Interviewer: What chemical problem does this site pose?

Designer: The target is a bacterial HTH arsR-type domain-containing protein. Its site mixes acidic side chains with leucines and an arginine, so a binder must cover greasy surface while accommodating the charges beside it. All structures and outcomes here are computed predictions, untested by experiment.

Interviewer: The target sequence is: MRPFKHLPLSEFVLERLFYALSDPVRLEIVRLLAELGEASCGELDGGRAKSTMSHHFRVLRDAGLVQTQTIGTTHMNSLRREDLSNRFPGLLETILSQRE

The starting nanobody is: QVQLQESGGGLVQPGGSLRLSCAASGFTDPPKTMGWFRQAPGKEREFVAASLVKHSRTNYADSVKGRFTISTDNAKNTVYLQMNSLNSGDTAVYYCAASKGLHYYAEREEEYDYWGQGTQVTVSS

Here is the predicted structure of the unmutated complex.
């Protein structure tokens, strides 16, 4: 299985990041990944359908928030914290420190 | 066949302490989130505390923060609630709940798949 394509840093756009985080499921996924470091889709699905979760992860990857690595047959997800810090210094940390 | 069994409830004087236990059995895979809720007479059930099993993250309702401590014993699939400095406002039926998924705050009842029968805690002089 080949690696997922990752958005180049030059293509990170603030509007797409906000769009990706405007959904409560995607925001929860990001909070969990920040806490856990990495996790599979199955660990993060909360009982939701696979097609729904695939959509959420695609949106998160397309915004530059998440990277996905294939390890054997498992897709492991993690936050692109260094890339986000380079492109938008302090932004992700500020978002994650807020309570809804 | 999945079962959550609470124990440790009872009558206690104001300022006293109780420790509730909740044993989880019948799970194919261990629950990922465990929580405690309570329901006082005539009130809706409310969130008390939650823990991400095998992780350090916990969350507490403001009304119990600093007085209650949730903990887990992963080897026994058991979650505990240590309740200190009890007052009359803590009188309620306490329910253990479990989720197969991870939930960051874990405060909402719909996030939980399984529920115990409840154990009564009564705080009175």

Numbering runs sequentially along each chain, without an antibody scheme, and every swap is in the binder. In the first trial, does R57Y+Y104W+Y105V do anything to binding?

Designer: Yes, it greatly weakens predicted binding. Originally, binder R57 in CDR2 rests on target E35. In CDR3, Y104 lies against target R31 and L32 with a backbone hydrogen bond to E28, and Y105 rests on target R99. The variant has no reliable pose, so I cannot single out a swap.

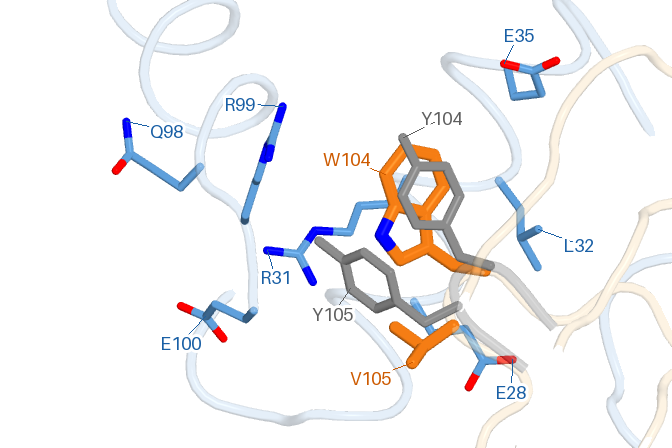
Y104W and Y105V near target E28, R31, L32 and R99, with old side chains gray, new ones orange and target residues blue. In every panel, a dashed line is a polar contact in that particular model; the text follows the consensus of the predictions, so the two can differ.

Interviewer: Is K32I+L52V+Y104L predicted to strengthen or weaken binding?

Designer: To weaken it greatly. Binder K32 in CDR1 only grazes target E43, and L52 in CDR2 grazes target L32. Again no dependable pose emerges. Both trials replace Y104, which makes it a suspect without isolating it.

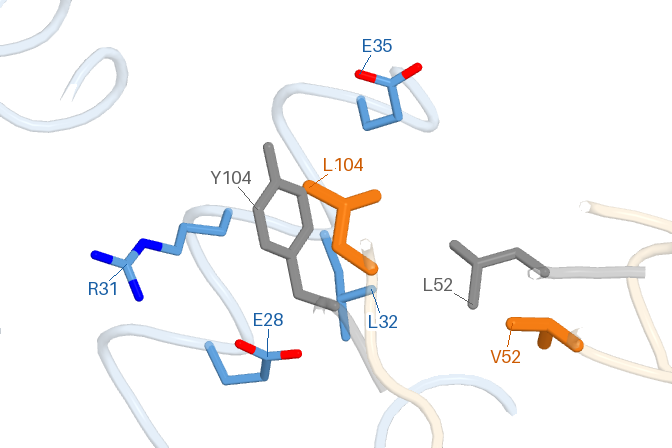
Y104L and L52V near target E28, R31, L32 and E35.

Interviewer: Could R57K weaken the interaction?

Designer: Unlikely; it should strengthen it, and this becomes the current lead. Lysine keeps the positive charge and rests on target E35 just as arginine does, so the contacts don't explain the gain.

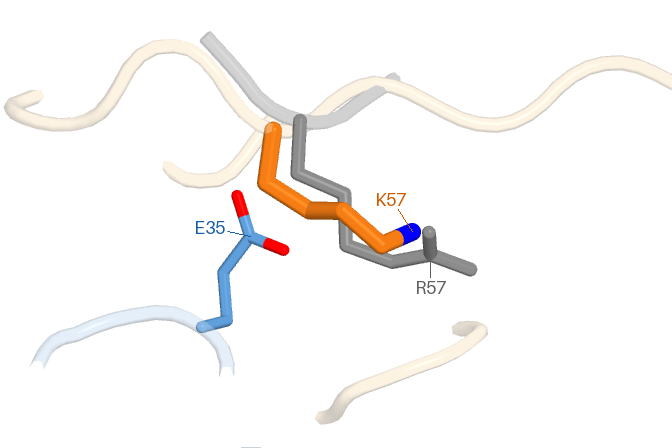
R57K beside target E35.

Interviewer: Does Y104P change anything?

Designer: Yes, predicted binding weakens. Proline touches target E28, R31 and L32, but the backbone hydrogen bond to E28 disappears, plausibly because proline has no amide hydrogen. New hydrogen bonds from binder K32 to target G42 and binder H55 to target E43 don't compensate.

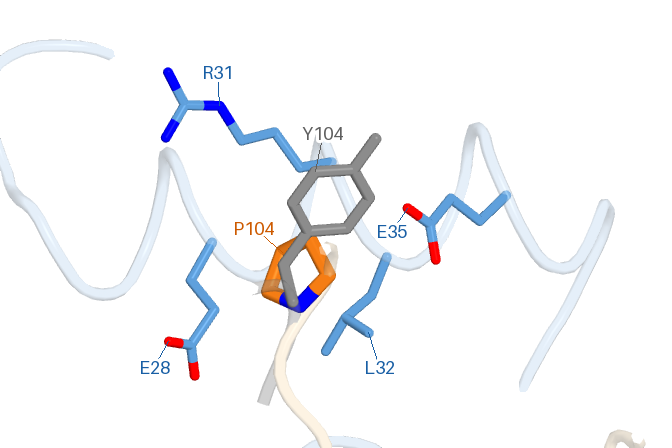
Y104P near target E28, R31 and L32.

Interviewer: Which way does L52I+E107L move binding?

Designer: It is predicted to weaken it sharply, leaving no trustworthy pose. Leucine cannot make the salt bridge from binder E107, in CDR3, to target R99. But position 52 changes too, so the cause is unresolved.

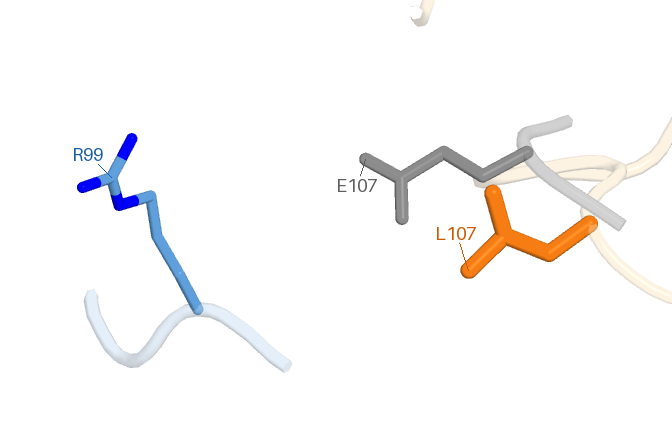
E107L beside target R99.

Interviewer: Could K32P+Y105R+E107Y weaken the interaction?

Designer: Yes, probably by a lot, and the complex cannot be modelled with confidence. The swaps put proline in CDR1, remove the acid paired with target R99 and replace the ring resting on it with a positive charge. Any of these might contribute.

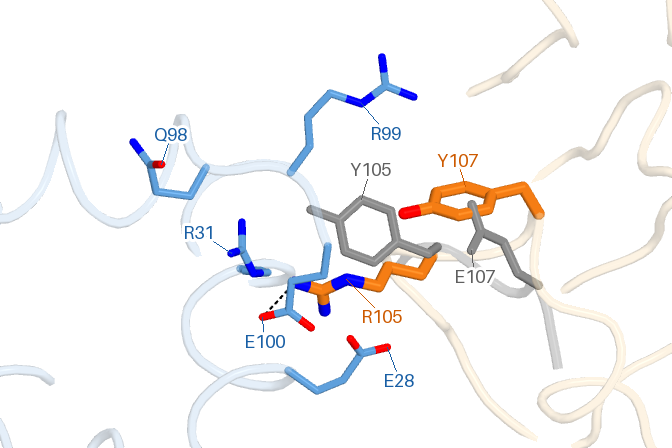
Y105R and E107Y near target R31, R99 and E100.

Interviewer: Does Y104K do anything to binding?

Designer: Yes, it weakens predicted binding greatly. Lysine keeps the backbone bond to target E28 and the contact with R31, and even forms a salt bridge with E35, as does binder K57. But it leaves target L32. I infer that the tyrosine's fit matters more here than added charge pairing.

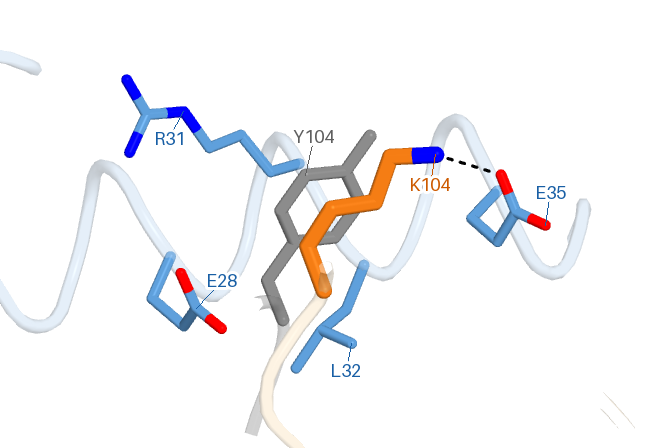
Y104K near target E28, R31, L32 and E35.

Interviewer: Is L52I+L102Y+E107W expected to strengthen or weaken binding?

Designer: To weaken it. In CDR3, Y102 extends leucine's contact with target L32 to L36 and E43. However, neither I52 nor W107 holds a steady contact, and target R99 loses both its salt bridge and binder Y105. Those losses may outweigh the broader packing.

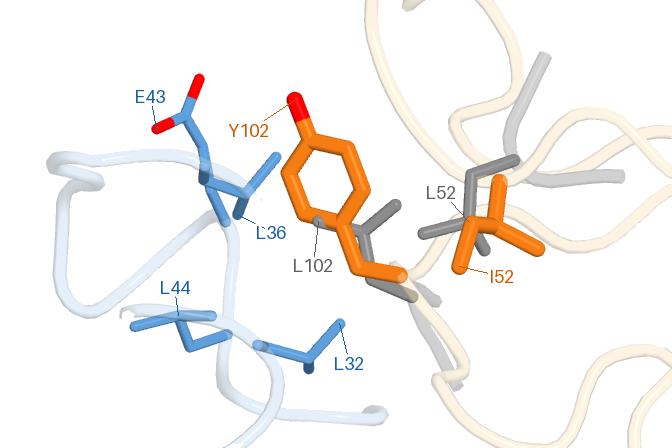
L102Y and L52I near target L32, L36 and E43.

Interviewer: Could G101T+L102I weaken the interaction?

Designer: Unlikely; it should stay similar, and the current lead stands. Threonine in CDR3 settles against target G46, which glycine only brushes, while isoleucine covers target L32 much as leucine does.

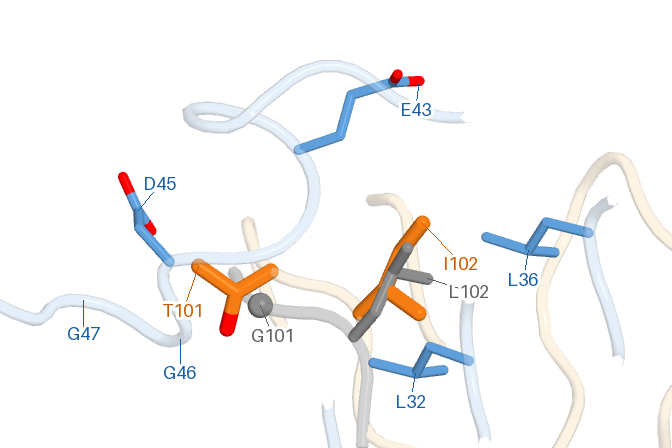
L102I and G101T near target L32 and G46.

Interviewer: Does H55V make a difference?

Designer: Yes, predicted binding weakens. Histidine and valine at this CDR2 position both lie against target L36, so the contacts offer no explanation. A greasier side chain facing a leucine is not automatically an improvement.

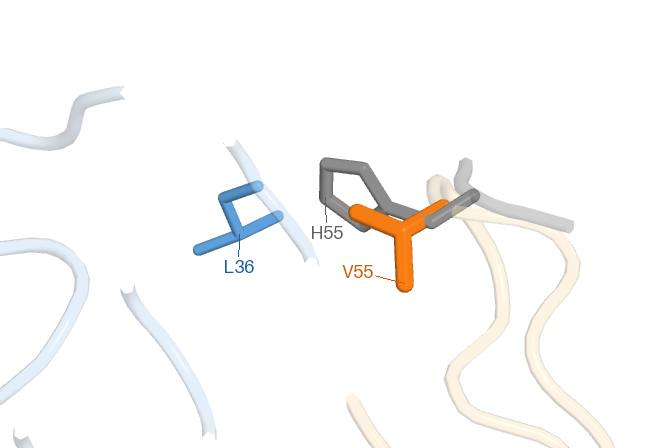
H55V beside target L36.

Interviewer: Is Y105W predicted to strengthen or weaken binding?

Designer: Neither; it stays about the same and isn't kept. Both rings rest on target R99. Aromatic faces generally suit arginine, and the larger one seems to add nothing.

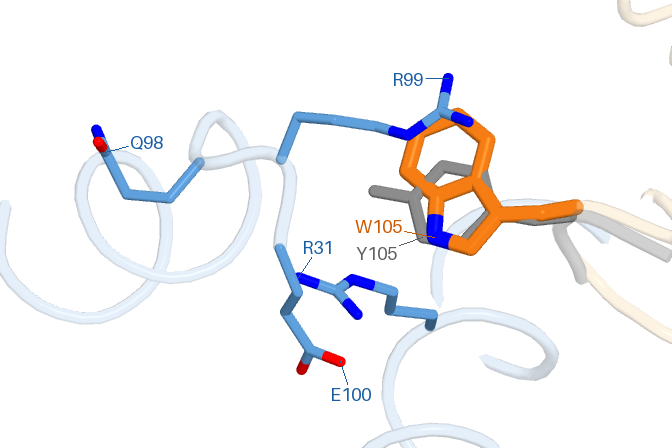
Y105W near target R31, R99 and E100.

Interviewer: Could K57Y weaken the interaction?

Designer: Unlikely; it should stay similar, so lysine remains. Tyrosine also rests on target E35, while binder H103 gains a hydrogen bond to target E28 and binder Y104 reaches E35. Position 57 apparently doesn't require a positive charge.

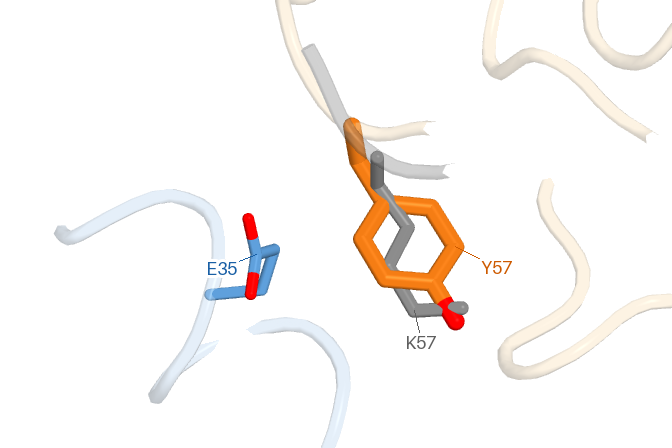
K57Y beside target E35.

Interviewer: Does H55G+G101K+L102Y do anything to binding?

Designer: Yes, it strengthens predicted binding and becomes the current lead. K101 goes beyond glycine's light touch on target G46, adding a salt bridge to D45 and a hydrogen bond to the G42 backbone. Y102 spans target L32, L36 and E43, bonding backbone to backbone with E43. G55 gives up target L36, but binder K54 now lies against it, and binder K32 and L52 settle onto target E43 and L32 respectively. The credit belongs to the combination.

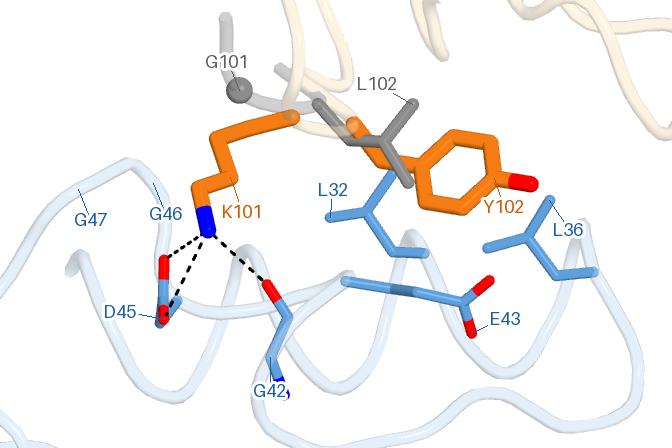
L102Y and G101K near target L32, L36, G42, E43 and D45.

Interviewer: Should S56G+Y102H+Y105N strengthen or weaken binding?

Designer: It is predicted to weaken it greatly. In the current lead, binder S56 in CDR2 holds target E35 through side-chain and backbone hydrogen bonds; glycine lets go. H102 touches the same residues as tyrosine but lacks the backbone bond to target E43. N105 leaves target R99, and binder Y104 loses target E28. The damage is too widespread to assign.

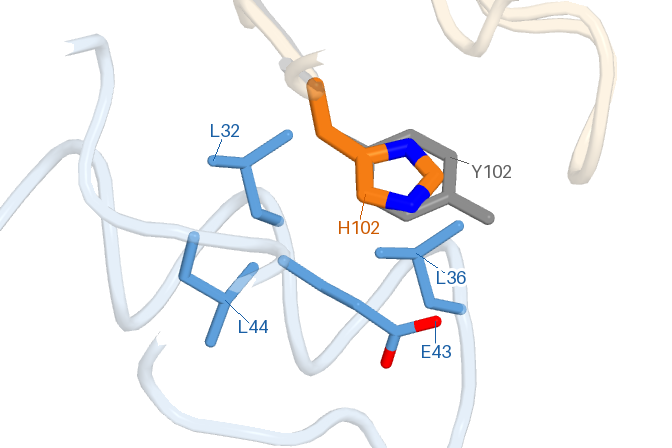
Y102H near target L32, L36 and E43.

Interviewer: Could L52V+K54V weaken the interaction?

Designer: Yes, it likely does. Binder L52 lies against target L32 and E35, and K54 against L36. V52 only skims target L32, and V54 has no stable contact. Valine is probably too short at one or both positions.

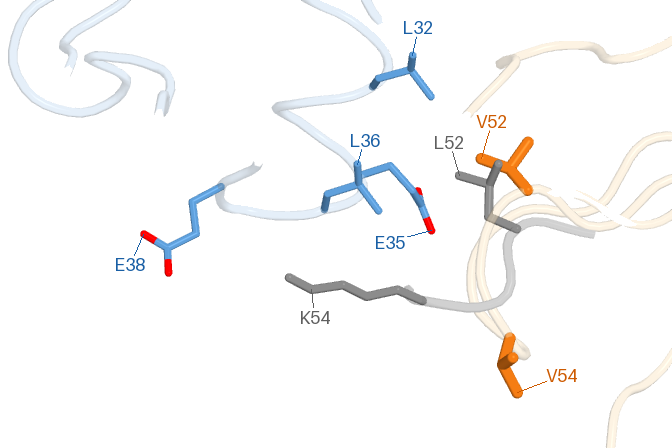
L52V and K54V near target L32, E35 and L36.

Interviewer: Does V53T+K101S change binding?

Designer: Yes, predicted binding strengthens, making this the current lead. Serine replaces lysine's salt bridge and G42 bond with hydrogen bonds to target D45 and the G46 backbone. A small hydroxyl may suit that helix end. Position 53 in CDR2 has no steady contact either way, though it could act indirectly. The gain comes despite binder Y105 and E107 both leaving target R99, while binder K57 also moves away from that like charge.

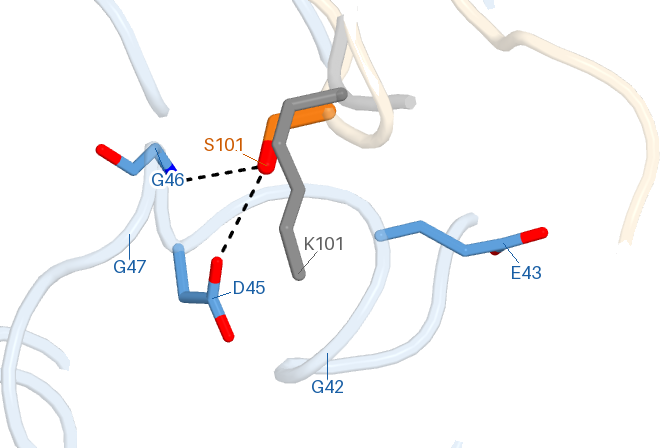
K101S near target G42, D45 and G46.

Interviewer: Is G55R+S56N+Y105W predicted to strengthen or weaken binding?

Designer: Neither, so the current lead stays. R55 lies against target L36 and hydrogen-bonds to its backbone, while W105 and binder E107 re-engage target R99. But N56 loses serine's hold on target E35, binder K57 loses its backbone bond there, and binder L52 leaves target L32. Gains and losses may cancel.

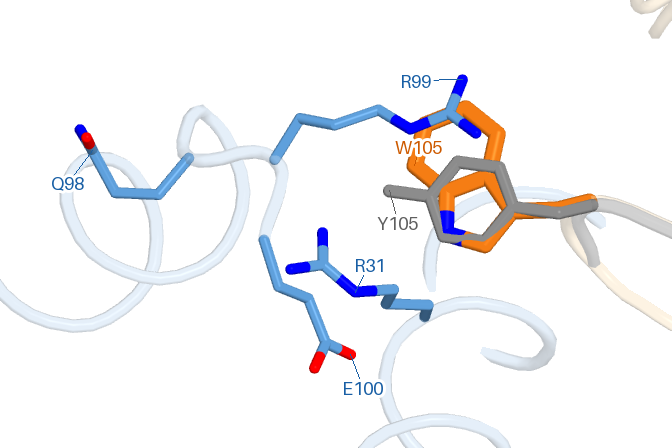
Y105W near target R31, R99 and E100.

Interviewer: Could Y104K weaken the interaction in this lead?

Designer: Yes, likely by a large margin. Lysine again keeps the backbone bond to target E28 but abandons L32, and now its charge sits close to target R31. Binder L52 also loses target L32. Both lysine trials leave that leucine without the ring, which may be their shared cost.

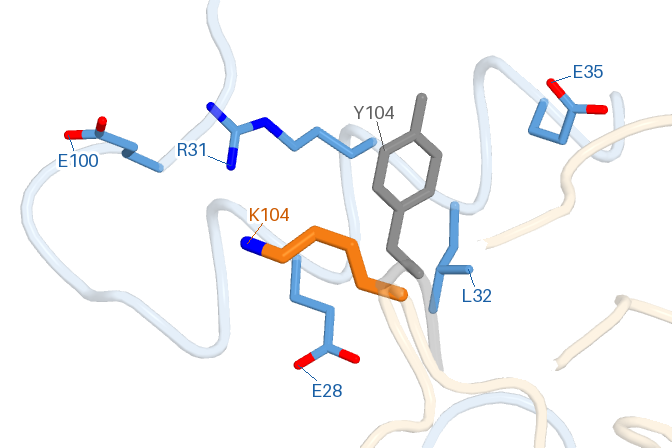
Y104K near target E28, R31 and L32.

Interviewer: Does Y102R do anything to binding?

Designer: Yes, it greatly weakens predicted binding. Arginine still touches target L32 and hydrogen-bonds to the E43 backbone, but loses tyrosine's packing against L36 and E43. Binder K32, K54 and S101 also lose contacts, with target E43, E38 and G46 respectively. The ring may help seat its neighbours.

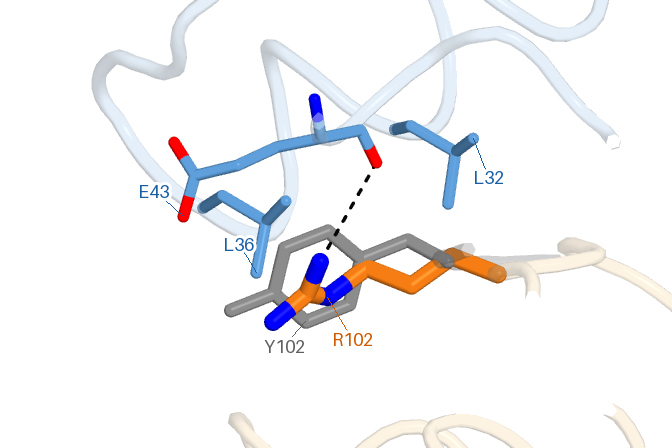
Y102R near target L32, L36 and E43.

Interviewer: Which design comes out best overall?

Designer: The one carrying V53T+H55G+R57K+G101S+L102Y. It is predicted to bind far better than the start, with a confidently modelled interface.

Its sequence is: QVQLQESGGGLVQPGGSLRLSCAASGFTDPPKTMGWFRQAPGKEREFVAASLTKGSKTNYADSVKGRFTISTDNAKNTVYLQMNSLNSGDTAVYYCAASKSYHYYAEREEEYDYWGQGTQVTVSS

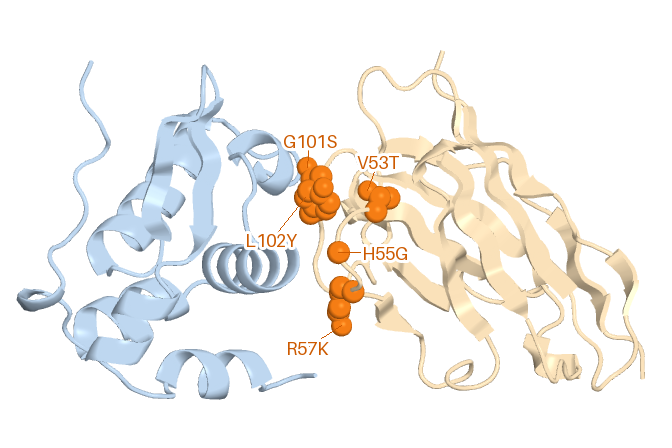
The final complex, with the target pale blue, the binder pale orange and side chains that differ from the start as orange spheres.

Interviewer: So what does this target want from a binder?

Designer: The predictions favor tyrosines at binder 102 and 104. Y102 covers target L32, L36 and E43, and Y104 covers E28, R31 and L32, each secured by a backbone hydrogen bond. Around them, the favored design has a small hydroxyl at 101 for target D45 and G46, serine at 56 and lysine at 57 for target E35, and side chains at 52 and 54 long enough to reach the target's leucines. Apart from lysine at 57, those supporting choices are only seen in combinations.

There is latitude too: tyrosine does about as well at 57, as does tryptophan at 105, and the best design manages without the salt bridge to target R99. The predictions argue against valine at 55, proline at 104 and, above all, trading the tyrosine at 102 or 104 for a positive side chain, however inviting the acidic surface looks.